Scientist: The target is a thiol-disulfide isomerase or thioredoxin from Persephonella, possibly one domain of it, and the binder is a 66-residue minibinder.

Target sequence: MKNIIVSITTAILFFSFMSYGKKAPDVYFEDLNGKKVYVEDFKGKPTVLVFWQLYCHSCKKELPEISKLAKEYEGKVRFYAVVIGTRDILQIEEKKREWGFDLPVLIAGYKAKSAFGIFGTPITVVIDKNLDIKGKIIGSRRTFRLKEILDKVVQE

Starting design: SSLEEEIEELIEMYGYFLIDEARDLIEKIEAAGGNPPKDDVMELIQTIDDLIDLIEKIIEKIEEAQ

A model of the two together, with the target as the first chain:
Amino acid sequence: MKNIIVSITTAILFFSFMSYGKKAPDVYFEDLNGKKVYVEDFKGKPTVLVFWQLYCHSCKKELPEISKLAKEYEGKVRFYAVVIGTRDILQIEEKKREWGFDLPVLIAGYKAKSAFGIFGTPITVVIDKNLDIKGKIIGSRRTFRLKEILDKVVQE
Amino acid sequence: SSLEEEIEELIEMYGYFLIDEARDLIEKIEAAGGNPPKDDVMELIQTIDDLIDLIEKIIEKIEEAQ
């Protein structure tokens, strides 16, 4: 009994760490000018995608914090705020000013949202230079965890 | 991993998060009486849409196993 419980716990922890090695889906986003931005274009440099929505209280808290963190990785890591559920550029720009974050914004259509498995916001995805997903963070107040993942990904 | 493990992961990672968000928003909306803030109502609608998408994903997984 005791050895079985330890083995199950160890397997769950090991499995959790192994789950963030999957390849990023082959999809595209649109920038605010309508230009397509492909996940394949992220190859060669780590990229952070912060998925958010217009009416997301937790996103209002998390995006400014990630925007501050992004300055520590300028030139080393690419950051995008990826909005879902809207294409209203005026409202997107208004939220950016109101909430006080300066990350470049991409728009995700339903295909990109579905392919990344985004059910709720904020969700932060870390993609390494080889297009492997190295982390997926659900919820707000997670900037310390994001920094831990990025410090490892930049060294690789 | 088995179908059951995949469904458990979806529920553990997203399901409880979305349900808790929805409960918190419903409590805020009820506390506001007859004039809840528009942003809270819109956030609840978004949260319900995300729950629907999650349920559809789970159904898709079940159908794929048949």

Where does the binder sit?

Colleague: Its two helices lie against the target's loops around Y55 and F119, flanked by H57 and K113 in helices and I123, K136 and I138 in strands. All structures and binding effects here are computed predictions, not laboratory measurements.

Scientist: Is L18D, in the binder's first helix, better, worse or the same for binding?

Colleague: Much worse, by prediction. L18 rests against the target's F119, and with aspartate no reliable binding pose emerges. A charge probably sits poorly where an oily side chain covered an aromatic ring.

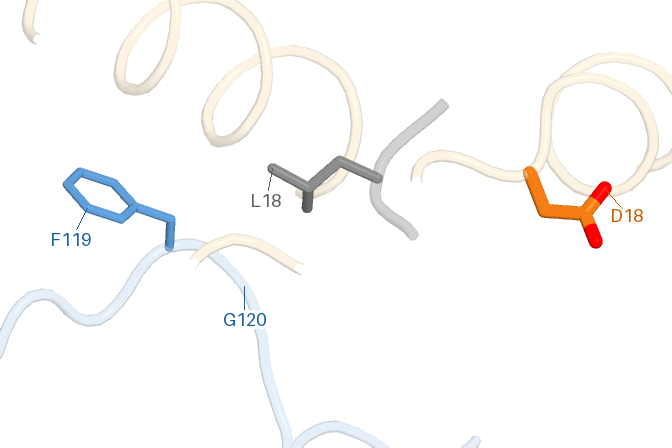
L18D overlaid on the earlier pose near target F119 and G120, with the old side chain gray, the new one orange and target residues blue. Dashes in these pictures mark polar contacts in a single prediction; the text goes by what most predictions agree on, which may be fewer bonds.

Scientist: What is the expected outcome of D39K, in the second helix?

Colleague: Probably greatly diminished binding. D39 lies against the target's Y55, while the lysine variant has no dependable placement. The reversed charge or extra length may be responsible, though that contact alone doesn't explain it.

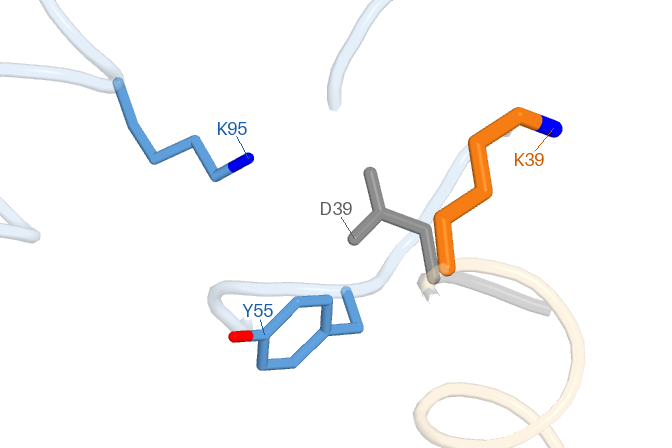
D39K with target Y55 and K95.

Scientist: Summarise the consequence of M42L, one turn further along.

Colleague: Reduced binding is predicted. Both side chains touch the target's Y55, so no lost contact accounts for it. Flexible, unbranched methionine may fit the ring more closely than leucine.

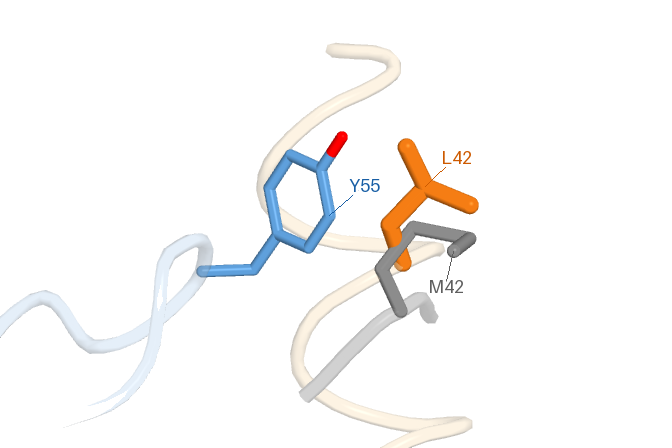
M42L with target Y55.

Scientist: Is complex formation favoured or disfavoured by M13T, in the first helix?

Colleague: Favoured, in the prediction. Threonine keeps methionine's contact with the target's I138. A shorter side chain may settle more easily against that strand, but the contacts leave the gain unexplained. M13T carries forward into the best design so far.

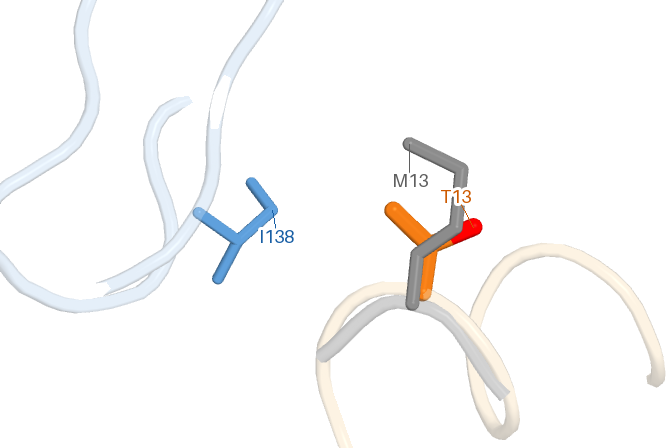
M13T with target I138.

Scientist: Does Y14F, next door, weaken or strengthen the association?

Colleague: It is predicted to weaken it sharply. Either ring nestles against the target's F119, I123 and I138, but phenylalanine loses the hydrogen bonds to K136 and the G117 backbone. Since only a hydroxyl is removed, those bonds likely help anchor the ring.

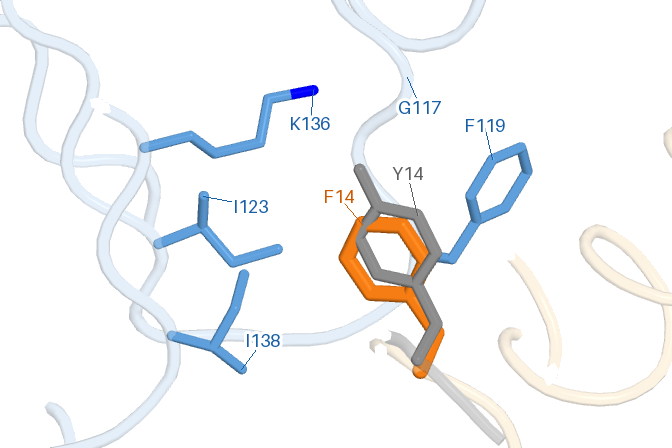
Y14F with target G117, F119, I123, K136 and I138.

Scientist: Say what F17T and E43H together, one in each helix, do to the interaction.

Colleague: They loosen it, as modelled. F17 touches the target's I138, whereas threonine makes no lasting contact. E43 lies along the target's Y55, C56 and H57, hydrogen bonding to both the backbone and side chain of H57. Histidine retains only Y55, bonding to its backbone instead. Either substitution could contribute to the decline.

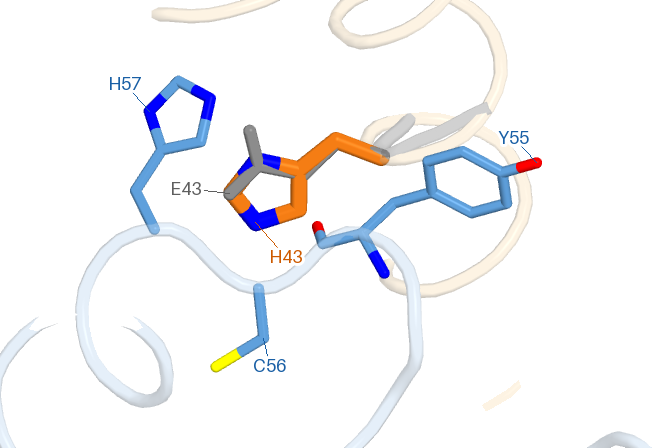
E43H with target Y55, C56 and H57, the old binder overlaid on the new pose.

Scientist: How does E43L compare with the best design so far?

Colleague: Its predicted binding is far worse, and no convincing pose appears. Leucine has roughly glutamate's bulk but cannot accept hydrogen bonds from the target's H57, which suggests this position needs polar atoms.

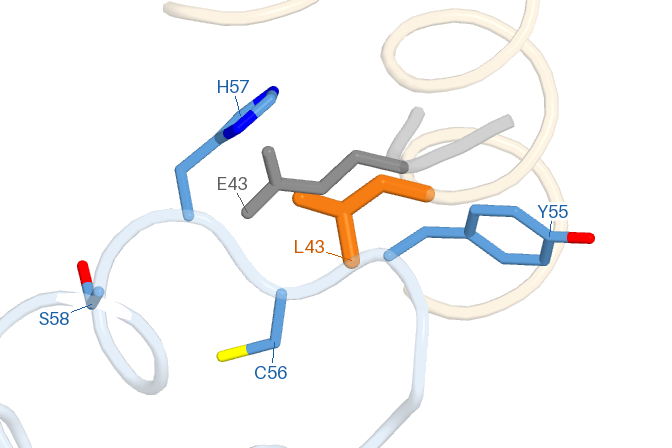
E43L with target Y55, C56, H57 and S58.

Scientist: What should we expect from M42V?

Colleague: Probably much diminished binding. Valine still meets the target's Y55, but the binder shifts its pose. It is shorter than methionine or leucine and less suited to a helix, so keeping the contact may force an awkward adjustment.

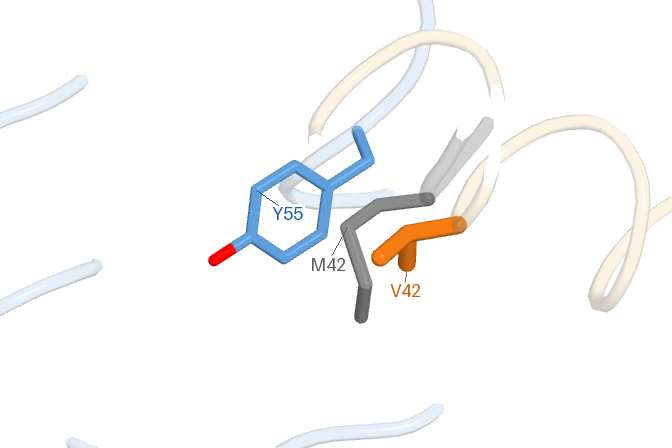
M42V with target Y55.

Scientist: And the consequence of F17I with D50S, in the first and second helices?

Colleague: Essentially unaltered binding is predicted. Isoleucine only grazes the target's I138, which phenylalanine leaned on. D50 hydrogen bonds to the target's Q53 and G120 backbone and contacts F119, while serine merely brushes all three. The binder's L18 also loses F119. The thinner contacts don't explain the level result, and neither substitution is kept.

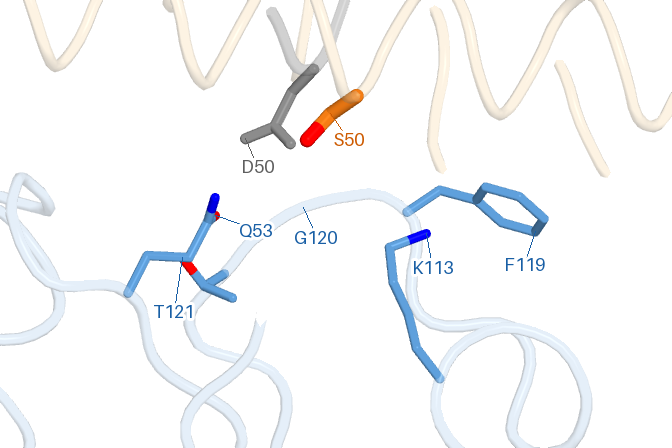
D50S with target Q53, K113, F119, G120 and T121.

Scientist: Does D53S, in the second helix, favour or disfavour the complex?

Colleague: The prediction disfavours it. Serine preserves the contact with the target's F119 but gives up aspartate's salt bridge to K113. Losing that charge pairing is the likely cost.

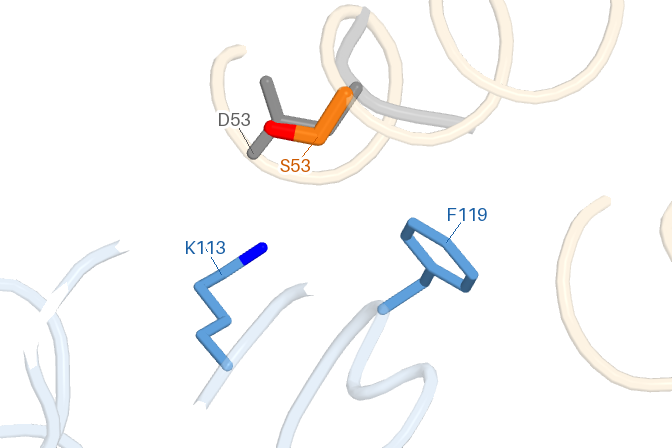
D53S with target K113 and F119.

Scientist: Does E21N, in the first helix, weaken or strengthen the association?

Colleague: It strengthens the modelled association. E21 just skims the target's H57 and S58, and asparagine has no persistent target contact, so no new bond explains the gain. Removing a poorly paired charge at the rim might help. E21N joins M13T in the best design so far.

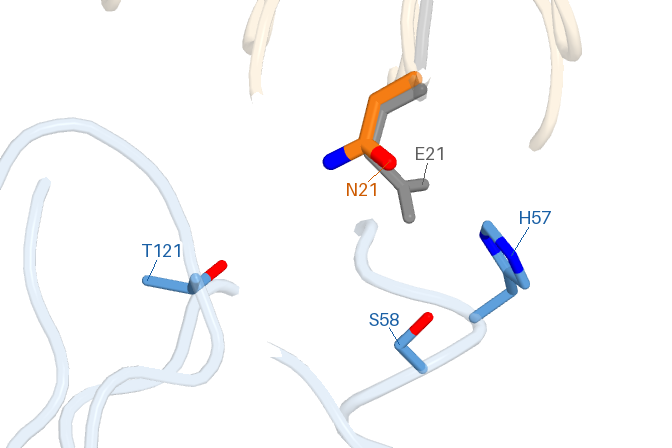
E21N with target H57, S58 and T121.

Scientist: What does E43I do to the interaction?

Colleague: It is expected to loosen it severely. Glutamate's contacts with the target's Y55, C56 and H57 give way to an uncertain pose. Like leucine, isoleucine has no side-chain atoms for hydrogen bonding, which again points to a polar requirement beside H57.

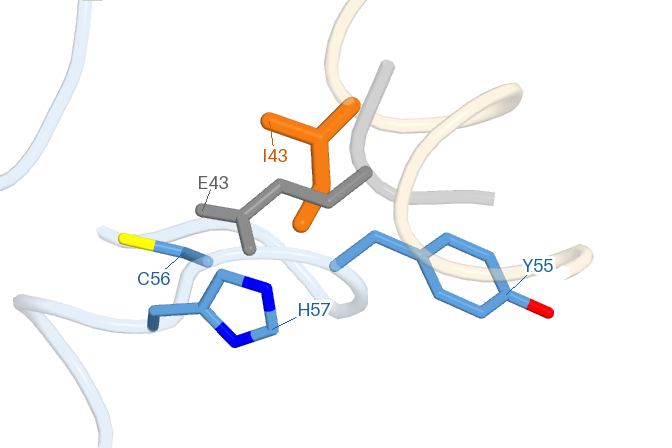
E43I with target Y55, C56 and H57.

Scientist: Is M42E with Q46E, both in the second helix, better, worse or the same?

Colleague: Far worse in the prediction, with no trustworthy pose. M42 and Q46 both contact the target's Y55, and Q46 also touches Q53 and hydrogen bonds to the Y55 backbone. The substitutions add two negative charges beside the binder's already acidic D39 and E43, and remove an amide that can donate hydrogen bonds. Their separate effects are unknown.

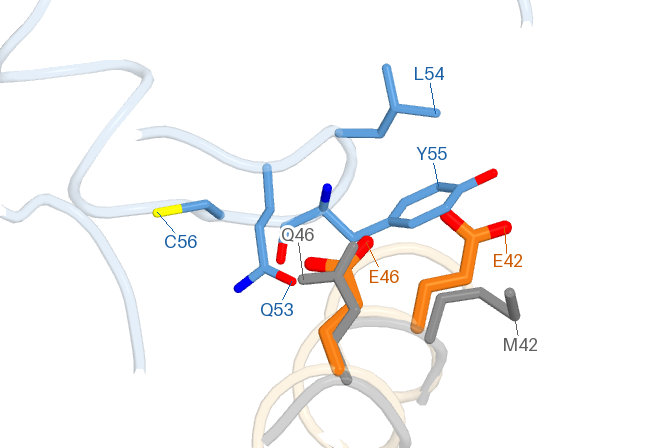
Q46E and M42E overlaid on the earlier pose, with target Q53, L54, Y55 and C56.

Scientist: What is the expected outcome of F17W with K57A, near the end of the second helix's binding face?

Colleague: Probably improved binding. F17 here covers the target's G120, T121, I138 and G139, and tryptophan keeps these while reaching I123 too. Glycines leave room for a broad ring to lie close to the backbone. Alanine retains lysine's contact with the target's F119 and sheds a positive charge. Either change could help, and both enter the best design so far.

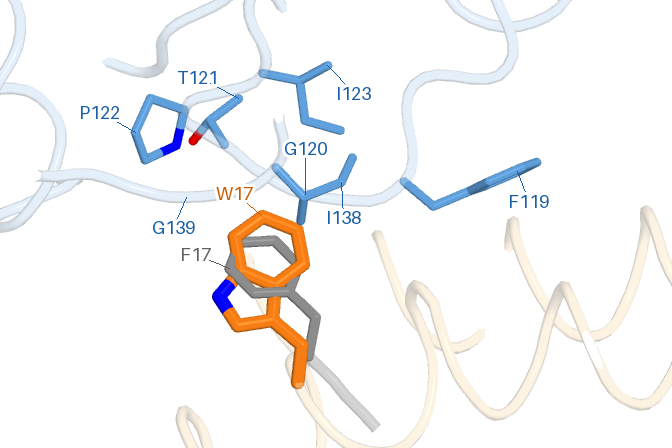
F17W with target F119, G120, T121, P122, I123, I138 and G139.

Scientist: Summarise the consequence of Q46S with L54A, both in the second helix.

Colleague: Greatly reduced binding is predicted, without a credible pose. Serine is probably too short to reproduce Q46's hydrogen bond to the target's Y55 backbone, and alanine offers the target's F119 less surface than leucine does. With both trimmed at once, neither can be singled out.

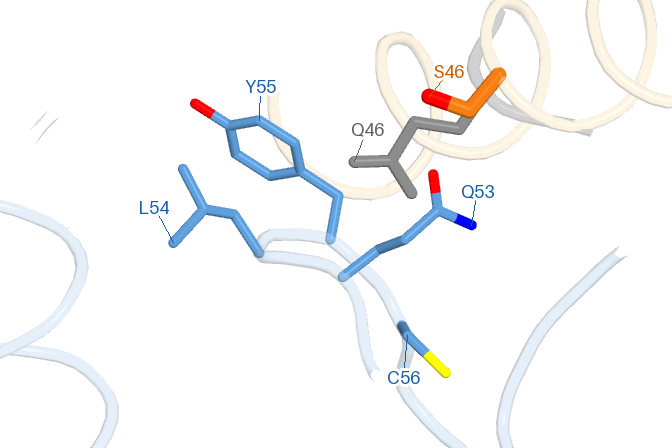
Q46S overlaid on the earlier pose, with target Q53, L54, Y55 and C56.

Scientist: Is complex formation favoured or disfavoured by S1P, at the binder's N-terminus?

Colleague: Neither; predicted formation is about the same. Serine and proline both sit in a loop without sustained target contact, so stiffening this end seems to matter little. S1 stays.

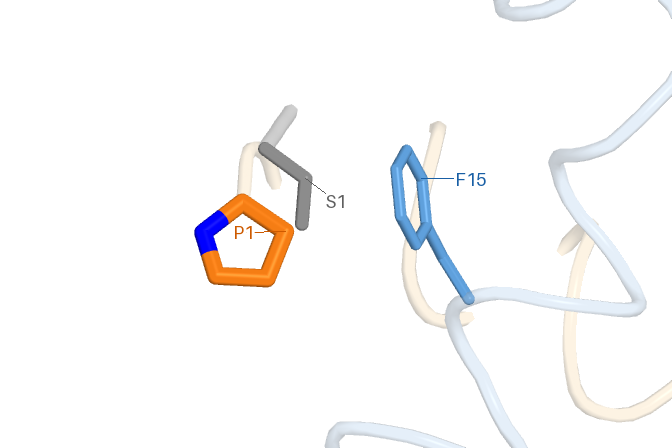
S1P with target F15.

Scientist: Does E56K, in the second helix, weaken or strengthen the association?

Colleague: It does neither appreciably, as computed. E56 has only a glancing contact with the target's Y110, and lysine has no steady partner. Such a peripheral position apparently tolerates either charge. E56 stays.

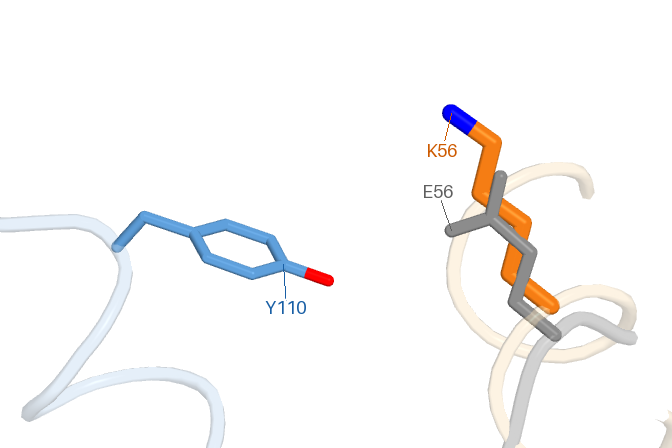
E56K with target Y110.

Scientist: Say what L18H does to the interaction.

Colleague: It loosens the predicted interaction greatly. Histidine trades leucine's packing on the target's F119 for a hydrogen bond to its backbone. Meanwhile the binder's Y14 loses its bond to K136, W17 loses I123, and D50 no longer lies against G120. Taken with L18D, this suggests a polar side chain here unsettles the surrounding interface.

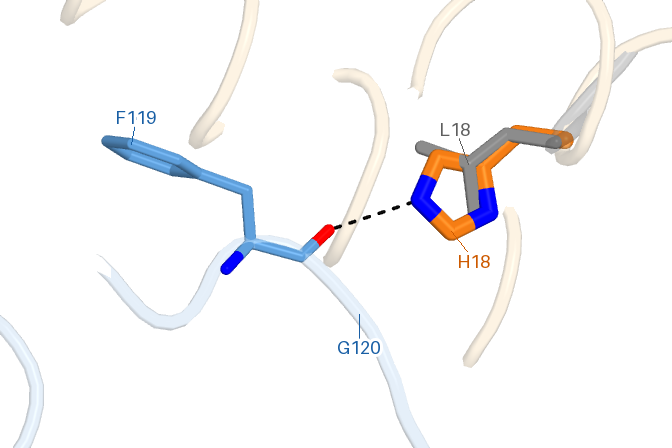
L18H with target F119 and G120, the old binder overlaid on the new pose.

Scientist: Is Q46L better, worse or the same?

Colleague: Much worse, by prediction, and its placement is unreliable. Leucine is similar in size to glutamine but lacks the amide for bonding to the target's Y55 backbone. The variants carrying glutamate or serine here also fare badly, consistent with a need for both reach and an amide, though only this one isolates the position.

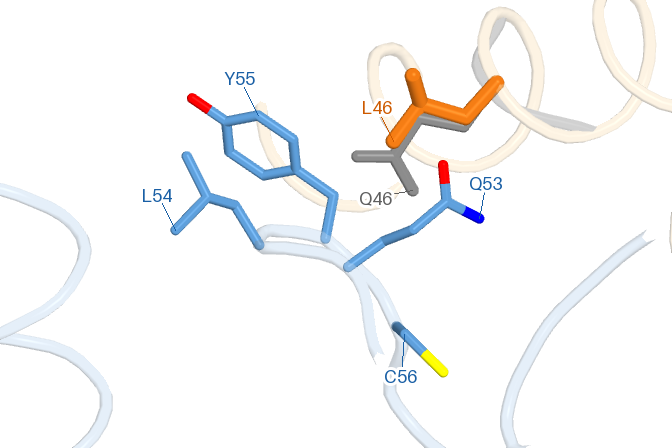
Q46L overlaid on the earlier pose, with target Q53, L54, Y55 and C56.

Scientist: Which design comes out best overall?

Colleague: The one carrying M13T, F17W, E21N and K57A. Its modelled interface is confident, and it is predicted to bind far better than the starting design.

Final sequence: SSLEEEIEELIETYGYWLIDNARDLIEKIEAAGGNPPKDDVMELIQTIDDLIDLIEAIIEKIEEAQ

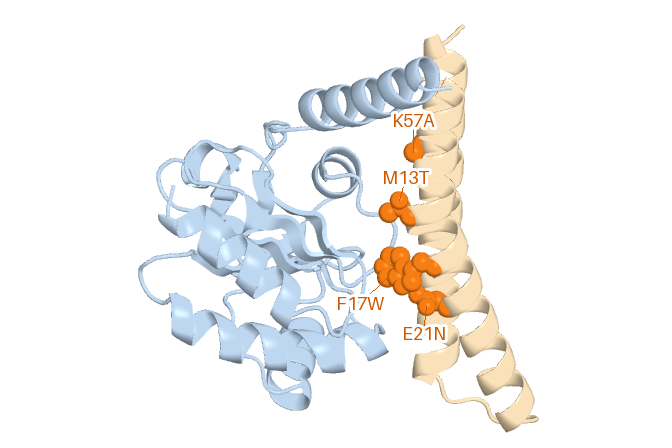
The whole final complex, with the target pale blue, the binder pale orange and side chains that differ from the start as orange spheres.

Scientist: So what does this target want from a binder?

Colleague: The predictions favour nonpolar cover for the target's F119, from the binder's L18 and probably L54, beside a tyrosine at 14 whose hydroxyl reaches the target's K136. They favour threonine at 13 against the target's I138, uncharged asparagine at 21, and a broad tryptophan at 17 paired with a small alanine at 57.

Around the target's Y55 and H57, they favour aspartate at binder position 39, flexible methionine at 42, and the hydrogen bonds of glutamate at 43 and glutamine at 46. Aspartate at 53 suits the target's K113. D50 also pairs with that lysine, though serine is tolerated there alongside F17I.

The things to avoid are polar side chains at binder position 18, losing the hydroxyl at 14, lysine at 39, branched side chains at 42, purely hydrophobic ones at 43 or 46, and removing the negative charge at 53.